# Designing a binder for the helical face of intraflagellar transport 88

The target is a helical stretch of intraflagellar transport 88, a protein needed to build cilia. The binder is a minibinder of 84 residues.

Target sequence: MGNIYLKQRNYSKAIKFYRMALDQIPSVHKEMRIKIMQNIGITFIKTGQYSDAINSFEHIMSMAPSLKAGFNLILSCFAIGDREKMKKAFQKLIAVPLEIDEDDKYISPSDDPHTNLLIEAIKNDHLRQMERERKAMAEKYIMTAAKLIAPVIEASFAVGYNWL

Starting binder sequence: GDDDEEEEIEVLLKLFSLEELEEILKEAIEDDDGDEEEIEELFSLIASKLYDLLENAEDEEEREEIEEEIQEFINEVVDEVVDQ

In silico complex, binder last:
Amino acid sequence: MGNIYLKQRNYSKAIKFYRMALDQIPSVHKEMRIKIMQNIGITFIKTGQYSDAINSFEHIMSMAPSLKAGFNLILSCFAIGDREKMKKAFQKLIAVPLEIDEDDKYISPSDDPHTNLLIEAIKNDHLRQMERERKAMAEKYIMTAAKLIAPVIEASFAVGYNWL
Amino acid sequence: GDDDEEEEIEVLLKLFSLEELEEILKEAIEDDDGDEEEIEELFSLIASKLYDLLENAEDEEEREEIEEEIQEFINEVVDEVVDQ
């Protein structure tokens, strides 16, 4: 019990700090703001404040959909037993696009045609590896979420339901 | 065949109590060679048993105990899946 209480006090300070950081960070720094918002939401999950976590992750998903935010939204909905929100959150999770950073797509060309052919081959291999990794991560989040919520939602739907 | 073995193991896992499943989950997570599919199936079974207990809770004190178990389970899922 003492360790749990100390963690809860630490998390309360963490939320206060994250909110102050958001007030200081200009809105042009969207990625940094989103990371802080995710940390706030995760802190709400860790402290059992699932309604606040849902609000946080719904906000994040409306601005910048991501697998992590969608998965955490599902977990929060699971914790409070809201089957309708679980279903809606899962639909949002499977709709998250796979994105590759534009900076990772380009390599400077050279004047040598043989070197340019080699550079293009390396670039294409790198992009395909990044796509495979993102698809594998998406599958992991989606399958784990489906396995968590299927036994709960099955009671609300005909057994013939098959999300998969 | 392999399909029969997987179904037989799944049936046996359904016979375990919540406490036994949580212990098996901890061992599977701590095993460096842990089977990711086994962990996902354990998540599904534990989730199902937690909701059965919650639905059958007789009073508020029992419900609160089960909600604490759900909180601990959720934190385990976050640690295993999200905090990689």

The structures and outcomes below were all computed, not measured: they are likely, but remain unverified by experiment.

## The site

The binder lays two of its helices, the third and the fourth, against the target. The target offers a nonpolar patch formed by F71, L75, F78, L148 and V152, bordered by the lysines K46, K68, K140 and K147.

In the starting design, the binder's F73, I74, V77, V81 and V82 on helix 4 packed against the patch. Y51 on helix 3 packed on F78, G81 and V152, and its side chain hydrogen-bonded to the target's backbone at F78 and G81. Around the rim, binder acids paired with lysines: E36 with K140, E41 with K147, and D79 and D83 with K46.

Each candidate below was compared with the incumbent, the best design up to that point.

## F to W at position 43 and F to Y at position 73

This candidate combined two aromatic swaps, and a large predicted loss followed, so the incumbent stayed. F43 had packed on T144, and F73 on F78 and L148. The model could not settle how the altered binder sits, so its new contacts cannot be read. Tyrosine's hydroxyl may be unwelcome between two nonpolar target residues, though the pair does not show which substitution did the harm.

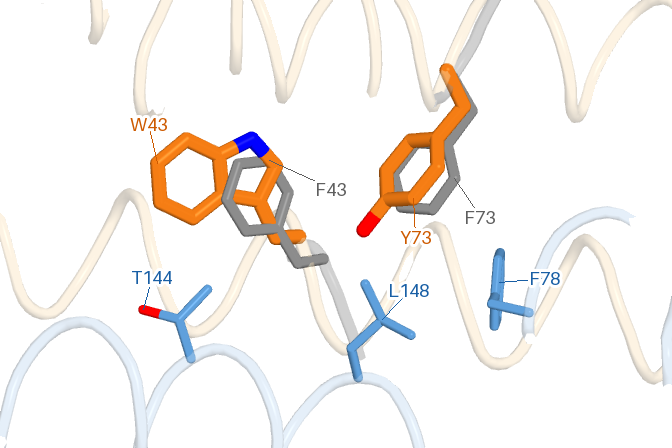
F to W at position 43 and F to Y at position 73, with the old side chains in gray, the new ones in orange and target residues F78, T144 and L148 in blue. Only one of the repeated predictions is pictured each time, with dashes for its possible hydrogen bonds; the text goes by what most predictions agree on, which may be fewer bonds.

## E to L at position 80 and V to I at position 81

Together these substitutions were predicted to make almost no difference, and the incumbent was kept. E80 had only grazed K140, and L80 made no lasting contact. I81 kept V81's packing on F71 and Y141 and added T144. Isoleucine is as nonpolar as valine and only slightly larger, which probably explains why the site accepted it.

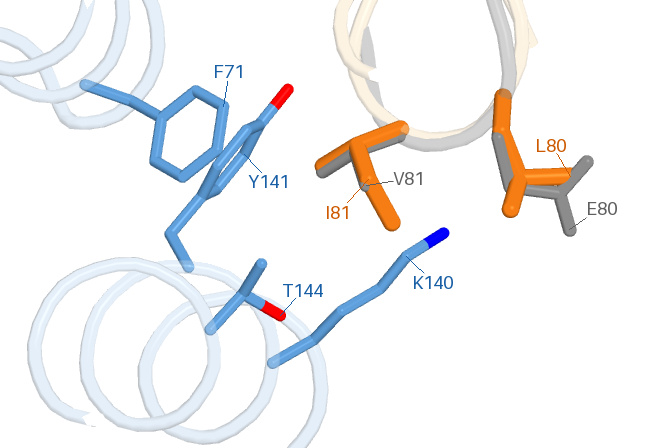
E to L at position 80 and V to I at position 81, near target residues F71, K140, Y141 and T144.

## S to D at position 44, Q to K at position 71 and F to Y at position 73

Predicted binding was far weaker for this triple candidate, which was set aside. In the incumbent, the side chains of S44 and Q71 hydrogen-bonded to the target's backbone, at K147 and K46 respectively, while F73 packed on F78 and L148. No reliable placement emerged for the variant. K71 would bring a positive charge close to the target's K46, a plausible source of repulsion, but the three effects cannot be separated.

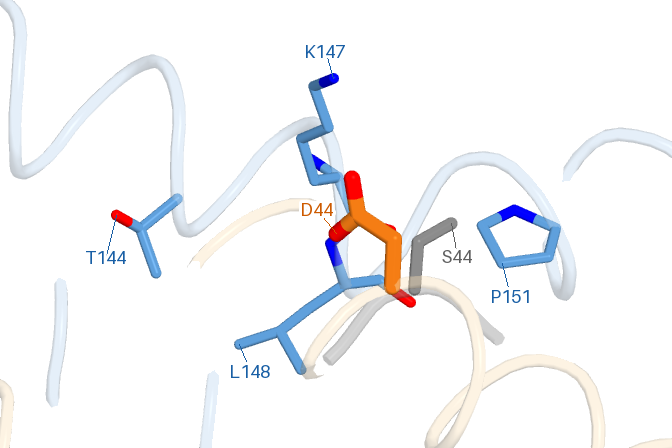
S to D at position 44, laid onto the earlier design's pose, with target residues T144, K147, L148 and P151.

## Y to R at position 51, F to S at position 73 and E to D at position 80

This combination is expected to hurt badly, and the incumbent stood. Y51 had joined packing on F78, G81 and V152 to its backbone hydrogen bonds, and F73 had covered F78 and L148. E80 had made only slight contact with K140. The variant's pose was too uncertain to interpret. Serine is small and polar, so it probably leaves the nonpolar surface beneath position 73 poorly covered.

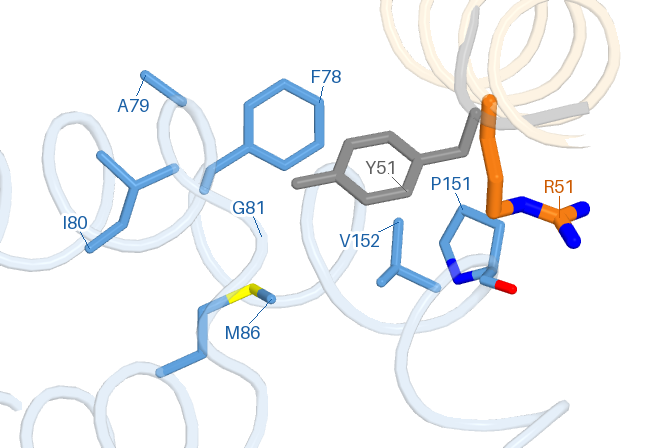
Y to R at position 51, laid onto the earlier design's pose, with target residues F78, A79, I80, G81, M86, P151 and V152.

## E to D at position 40, F to Y at position 43 and Y to Q at position 51

A large loss was predicted here too, and none of the three substitutions was carried forward. This time the contacts could be read. D40 packed on K147, and Y43 kept the packing on T144 while adding L148, so neither position lost ground. Q51 kept its hydrogen bond to the backbone of F78 but lost G81 and V152. Glutamine has no aromatic ring, which may account for the thinner packing.

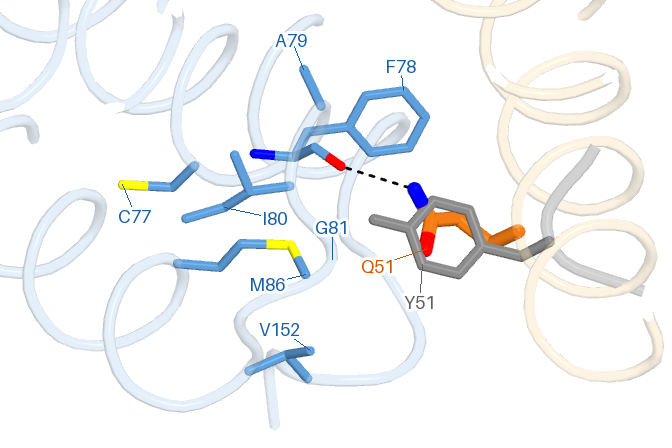
Y to Q at position 51, with target residues C77, F78, A79, I80, G81, M86 and V152.

## Y to F at position 51 and F to N at position 73

The model predicts much weaker binding for this candidate, so the incumbent remained. Y51's side chain had bonded to the backbone of F78 and G81, and F73 had packed on F78 and L148. The new arrangement was not resolved with confidence. Phenylalanine keeps the ring but has no hydroxyl, so it cannot make those hydrogen bonds. How much of the loss belongs to N73 is unknown.

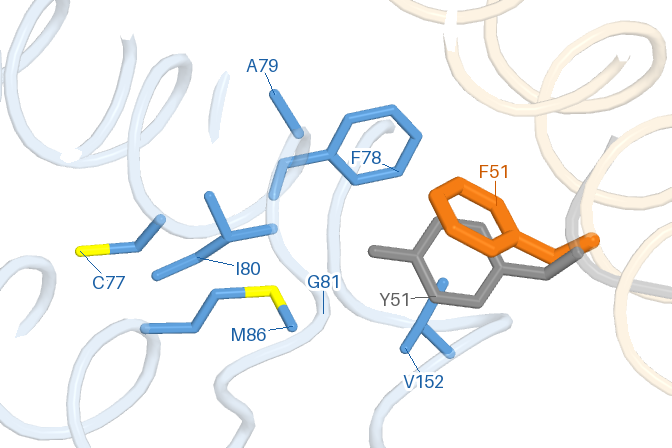
Y to F at position 51, laid onto the earlier design's pose, with target residues C77, F78, A79, I80, G81, M86 and V152.

## E to Y at position 40, E to M at position 41, Q to L at position 71 and Q to F at position 84

Four polar residues gave way to larger or greasier ones, with a severe predicted loss; the incumbent was unchanged. E41 had formed a salt bridge with K147, and Q71 a hydrogen bond to the backbone of K46. E40 and Q84 had made only light contact. The model offered no dependable pose for the variant. Leucine's side chain cannot hydrogen-bond, so the link at K46 was probably lost, but that may be only part of the cause.

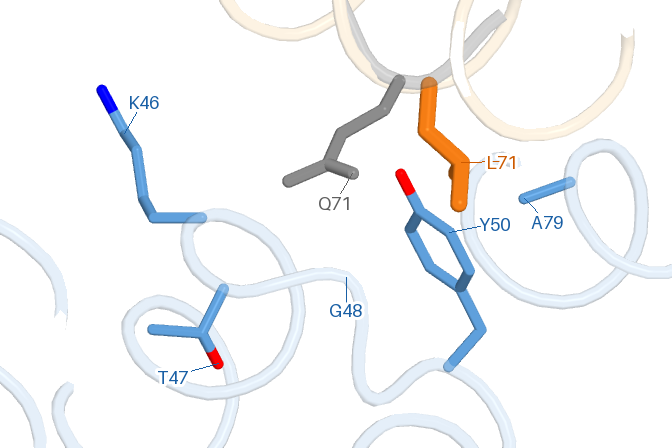
Q to L at position 71, laid onto the earlier design's pose, with target residues K46, T47, G48, Y50 and A79.

## E to I at position 40, F to V at position 43 and F to Y at position 73

Binding is again predicted to fall sharply, and the incumbent held its place. E40 had brushed M143, T144 and K147; F43 had packed on T144, and F73 on F78 and L148. Where the new side chains settle is unclear. Valine is smaller than phenylalanine and has no ring, so it may cover T144 less well, but the other two substitutions could matter as much.

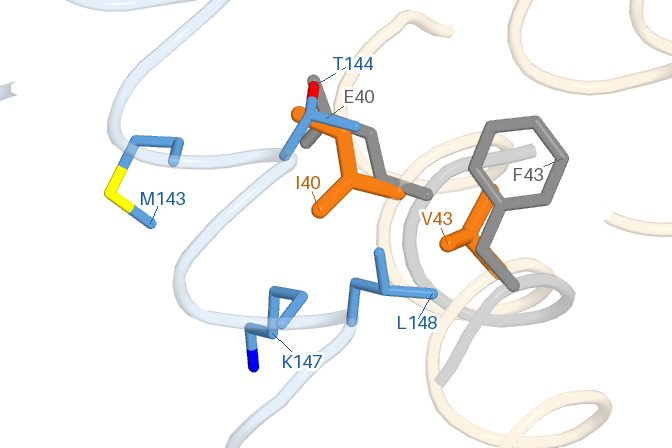
E to I at position 40 and F to V at position 43, near target residues M143, T144, K147 and L148.

## E to G at position 36, V to I at position 77 and Q to D at position 84

This candidate was predicted to bind about as well as the incumbent, which was kept. G36 gave up both the packing and the salt bridge with K140, and D84 lost a faint contact with the same lysine. I77 held F71 and L75 and reached L148 as well. Elsewhere, the binder's E10 gained packing on F157, and V81 on K140. The larger nonpolar side chain at 77 may have helped offset the lost charge pair.

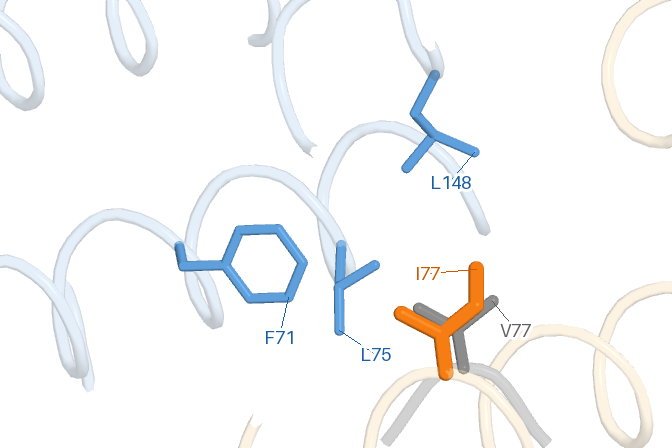
V to I at position 77, with target residues F71, L75 and L148.

## E to D at position 36, F to H at position 43, I to M at position 70 and E to Q at position 80

A plain predicted loss followed, smaller than the severe ones, and the incumbent stayed. D36 made no lasting contact with K140, and H43 lost T144 and only skimmed L148. M70 packed on F78, Q80 changed little, and E40 gained a salt bridge with K147. Histidine is more polar than phenylalanine, which may explain the weak hold at 43, though the loss belongs to the whole set.

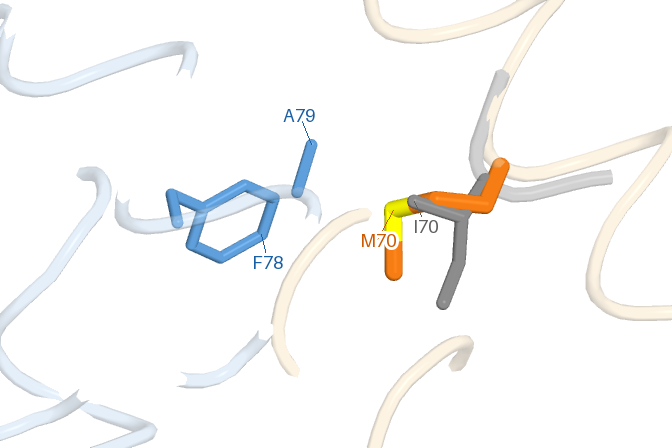
I to M at position 70, with target residues F78 and A79.

## E to A at position 41 and V to H at position 78

Here the model predicted a gain, and both substitutions entered the incumbent. A41 gave up the salt bridge with K147. H78 turned V78's light contacts into packing on I42, K46 and L75, with a hydrogen bond to K46, while N75 lost its packing on K46. Histidine can offer both a flat ring and a polar group, which may suit this mixed surface. The trial does not isolate the part played by A41.

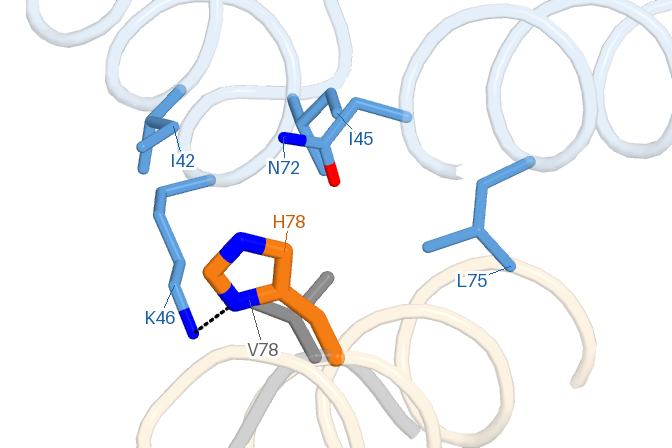
V to H at position 78, with target residues I42, I45, K46, N72 and L75.

## H to N at position 78 and E to P at position 80

Starting from the new incumbent, this pair brought a large predicted loss and was dropped. H78 had held I42, K46 and L75, whereas E80 had barely met K140. No trustworthy pose was found. Proline disrupts helices, and position 80 lies within helix 4, so damage to the binder's own fold is a likely contributor. The value of N78 therefore stays open.

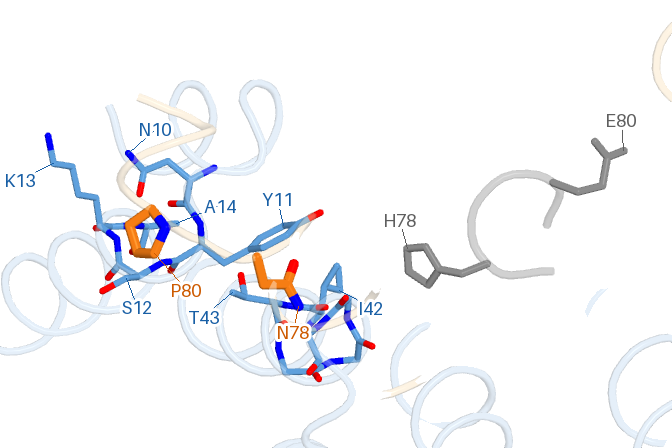
H to N at position 78 and E to P at position 80, laid onto the earlier design's pose, near target residues N10 to A14 and I42 to T47.

## A to N at position 47, Y to E at position 51, E to L at position 80 and V to S at position 81

The predicted effect of this quartet was strongly unfavorable, and the incumbent was retained. A47 had packed on F78, Y51 on F78, G81 and V152, and V81 on F71 and Y141. The variant's contacts could not be assigned. Three of the substitutions put polar or charged groups against a largely nonpolar surface, which is probably costly, but their shares are unknown.

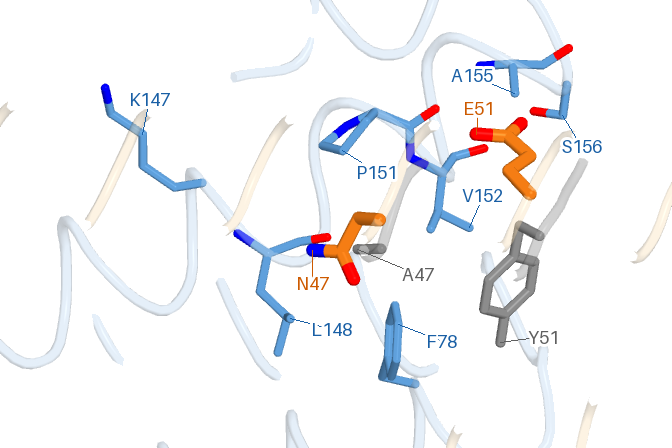
A to N at position 47 and Y to E at position 51, laid onto the earlier design's pose, with target residues F78, K147, L148, P151, V152, A155 and S156.

## I to K at position 70, I to V at position 74 and E to D at position 80

Predicted binding was stronger with these three substitutions, and the candidate became the incumbent. The side chain of K70 hydrogen-bonded to the backbone of A79 and packed on it, where I70 had made only passing contact. V74 kept L75 and F78 and added A79, while D80 made no steady contact. N75 regained K46, and H78 lost L75. Lysine's polar end probably helps at 70, since isoleucine's side chain cannot hydrogen-bond.

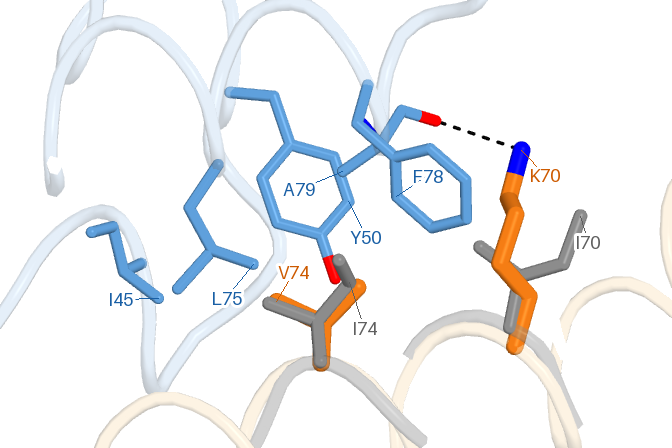
I to K at position 70 and I to V at position 74, with target residues I45, Y50, L75, F78 and A79.

## L to K at position 15, E to Q at position 40, F to Y at position 43 and S to G at position 48

This set is expected to help, and all four substitutions were carried forward. Q40 kept the hydrogen bond to T144 that E40 had made in the incumbent, and added packing on M143 and K147. Y43 still packed on T144, while G48 loosened its hold on P151. Position 15 touched nothing before or after. Glutamine is uncharged yet still polar, which may suit this mixed spot, but the gain cannot be assigned to any one substitution.

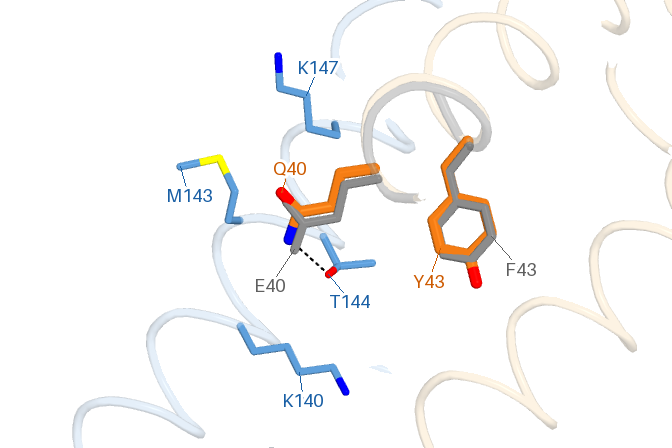
E to Q at position 40 and F to Y at position 43, with target residues K140, M143, T144 and K147.

## E to Y at position 6, V to S at position 77 and V to Q at position 82

The outcome was a large predicted loss, leaving the incumbent in place. Y6 lost E6's salt bridge with K147. S77 no longer packed on F71 and only grazed L75. Q82 kept K68 and hydrogen-bonded to N72, but it too lost F71. Replacing two nonpolar valines with polar residues probably weakened the hold on that aromatic ring.

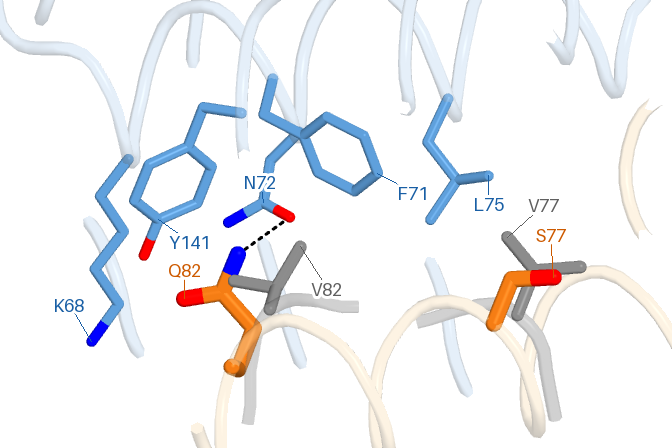
V to S at position 77 and V to Q at position 82, with target residues K68, F71, N72 and L75 and Y141.

## K to N at position 70, V to W at position 74 and V to I at position 82

Much weaker binding was predicted, and the incumbent survived. K70 had held the backbone of A79, V74 had packed on L75, F78 and A79, and V82 on K68, F71 and N72. The model reached no firm placement for the variant. Tryptophan is far bulkier than valine and may not fit at 74, though the other two changes were never tested apart from it.

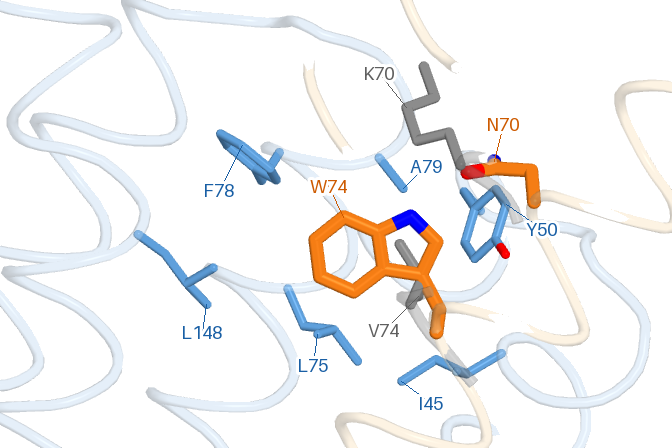
K to N at position 70 and V to W at position 74, with target residues I45, Y50, L75, F78, A79 and L148.

## The final design

The best design overall was the incumbent that gained K15, Q40, Y43 and G48, on top of A41, H78, K70, V74 and D80. Its predicted advantage over the starting design is large, and its modelled interface is confident.

Final binder sequence: GDDDEEEEIEVLLKKFSLEELEEILKEAIEDDDGDEEEIQALYSLIAGKLYDLLENAEDEEEREEIEEEKQEFVNEVHDDVVDQ

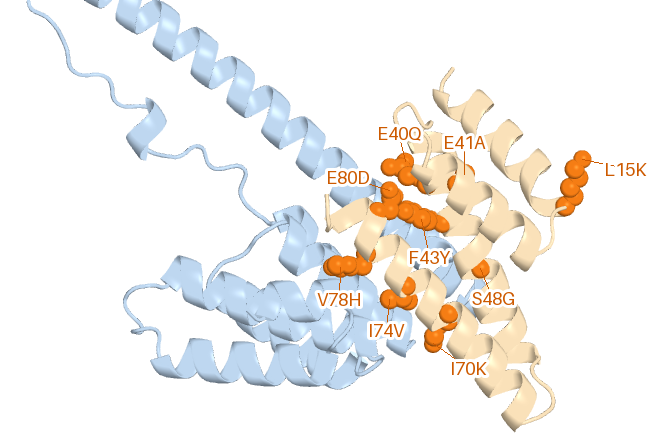
The whole final complex, with the target in pale blue, the binder in pale orange and the side chains that differ from the start as orange spheres.

## What this target wants from a binder

The predictions favor a nonpolar core facing F71, L75, F78 and L148. On the binder, F73, V74, V77, V81 and V82 supply it. Isoleucine was tolerated at 77 and 81, but serine at either position appeared only in candidates with large losses. At 82, both glutamine and isoleucine came with large losses, so valine is the safer choice. Every replacement of F73, whether tyrosine, serine or asparagine, did badly, though always in company.

Y51 deserves the same caution. Arginine, glutamine, phenylalanine and glutamate all accompanied large losses, which suggests that this site wants both the ring and the hydroxyl. At 43, tyrosine is the only replacement found in a gain; tryptophan, valine and histidine were not.

Around this core, the predictions favor polar side chains that also pack: K70 at the backbone of A79, Q40 at T144 and K147, S44 at the backbone of K147, and H78 near I42. Acids facing lysines can help but are not all essential. D79 still pairs with K46 and E6 with K147, yet losing E41's salt bridge accompanied a gain, and losing E36's left the prediction level.

What to avoid, on this evidence, is polar or charged residues in the nonpolar core, excess bulk at 74 and proline within helix 4. Most of these lessons come from substitutions made together, so each is best retested alone.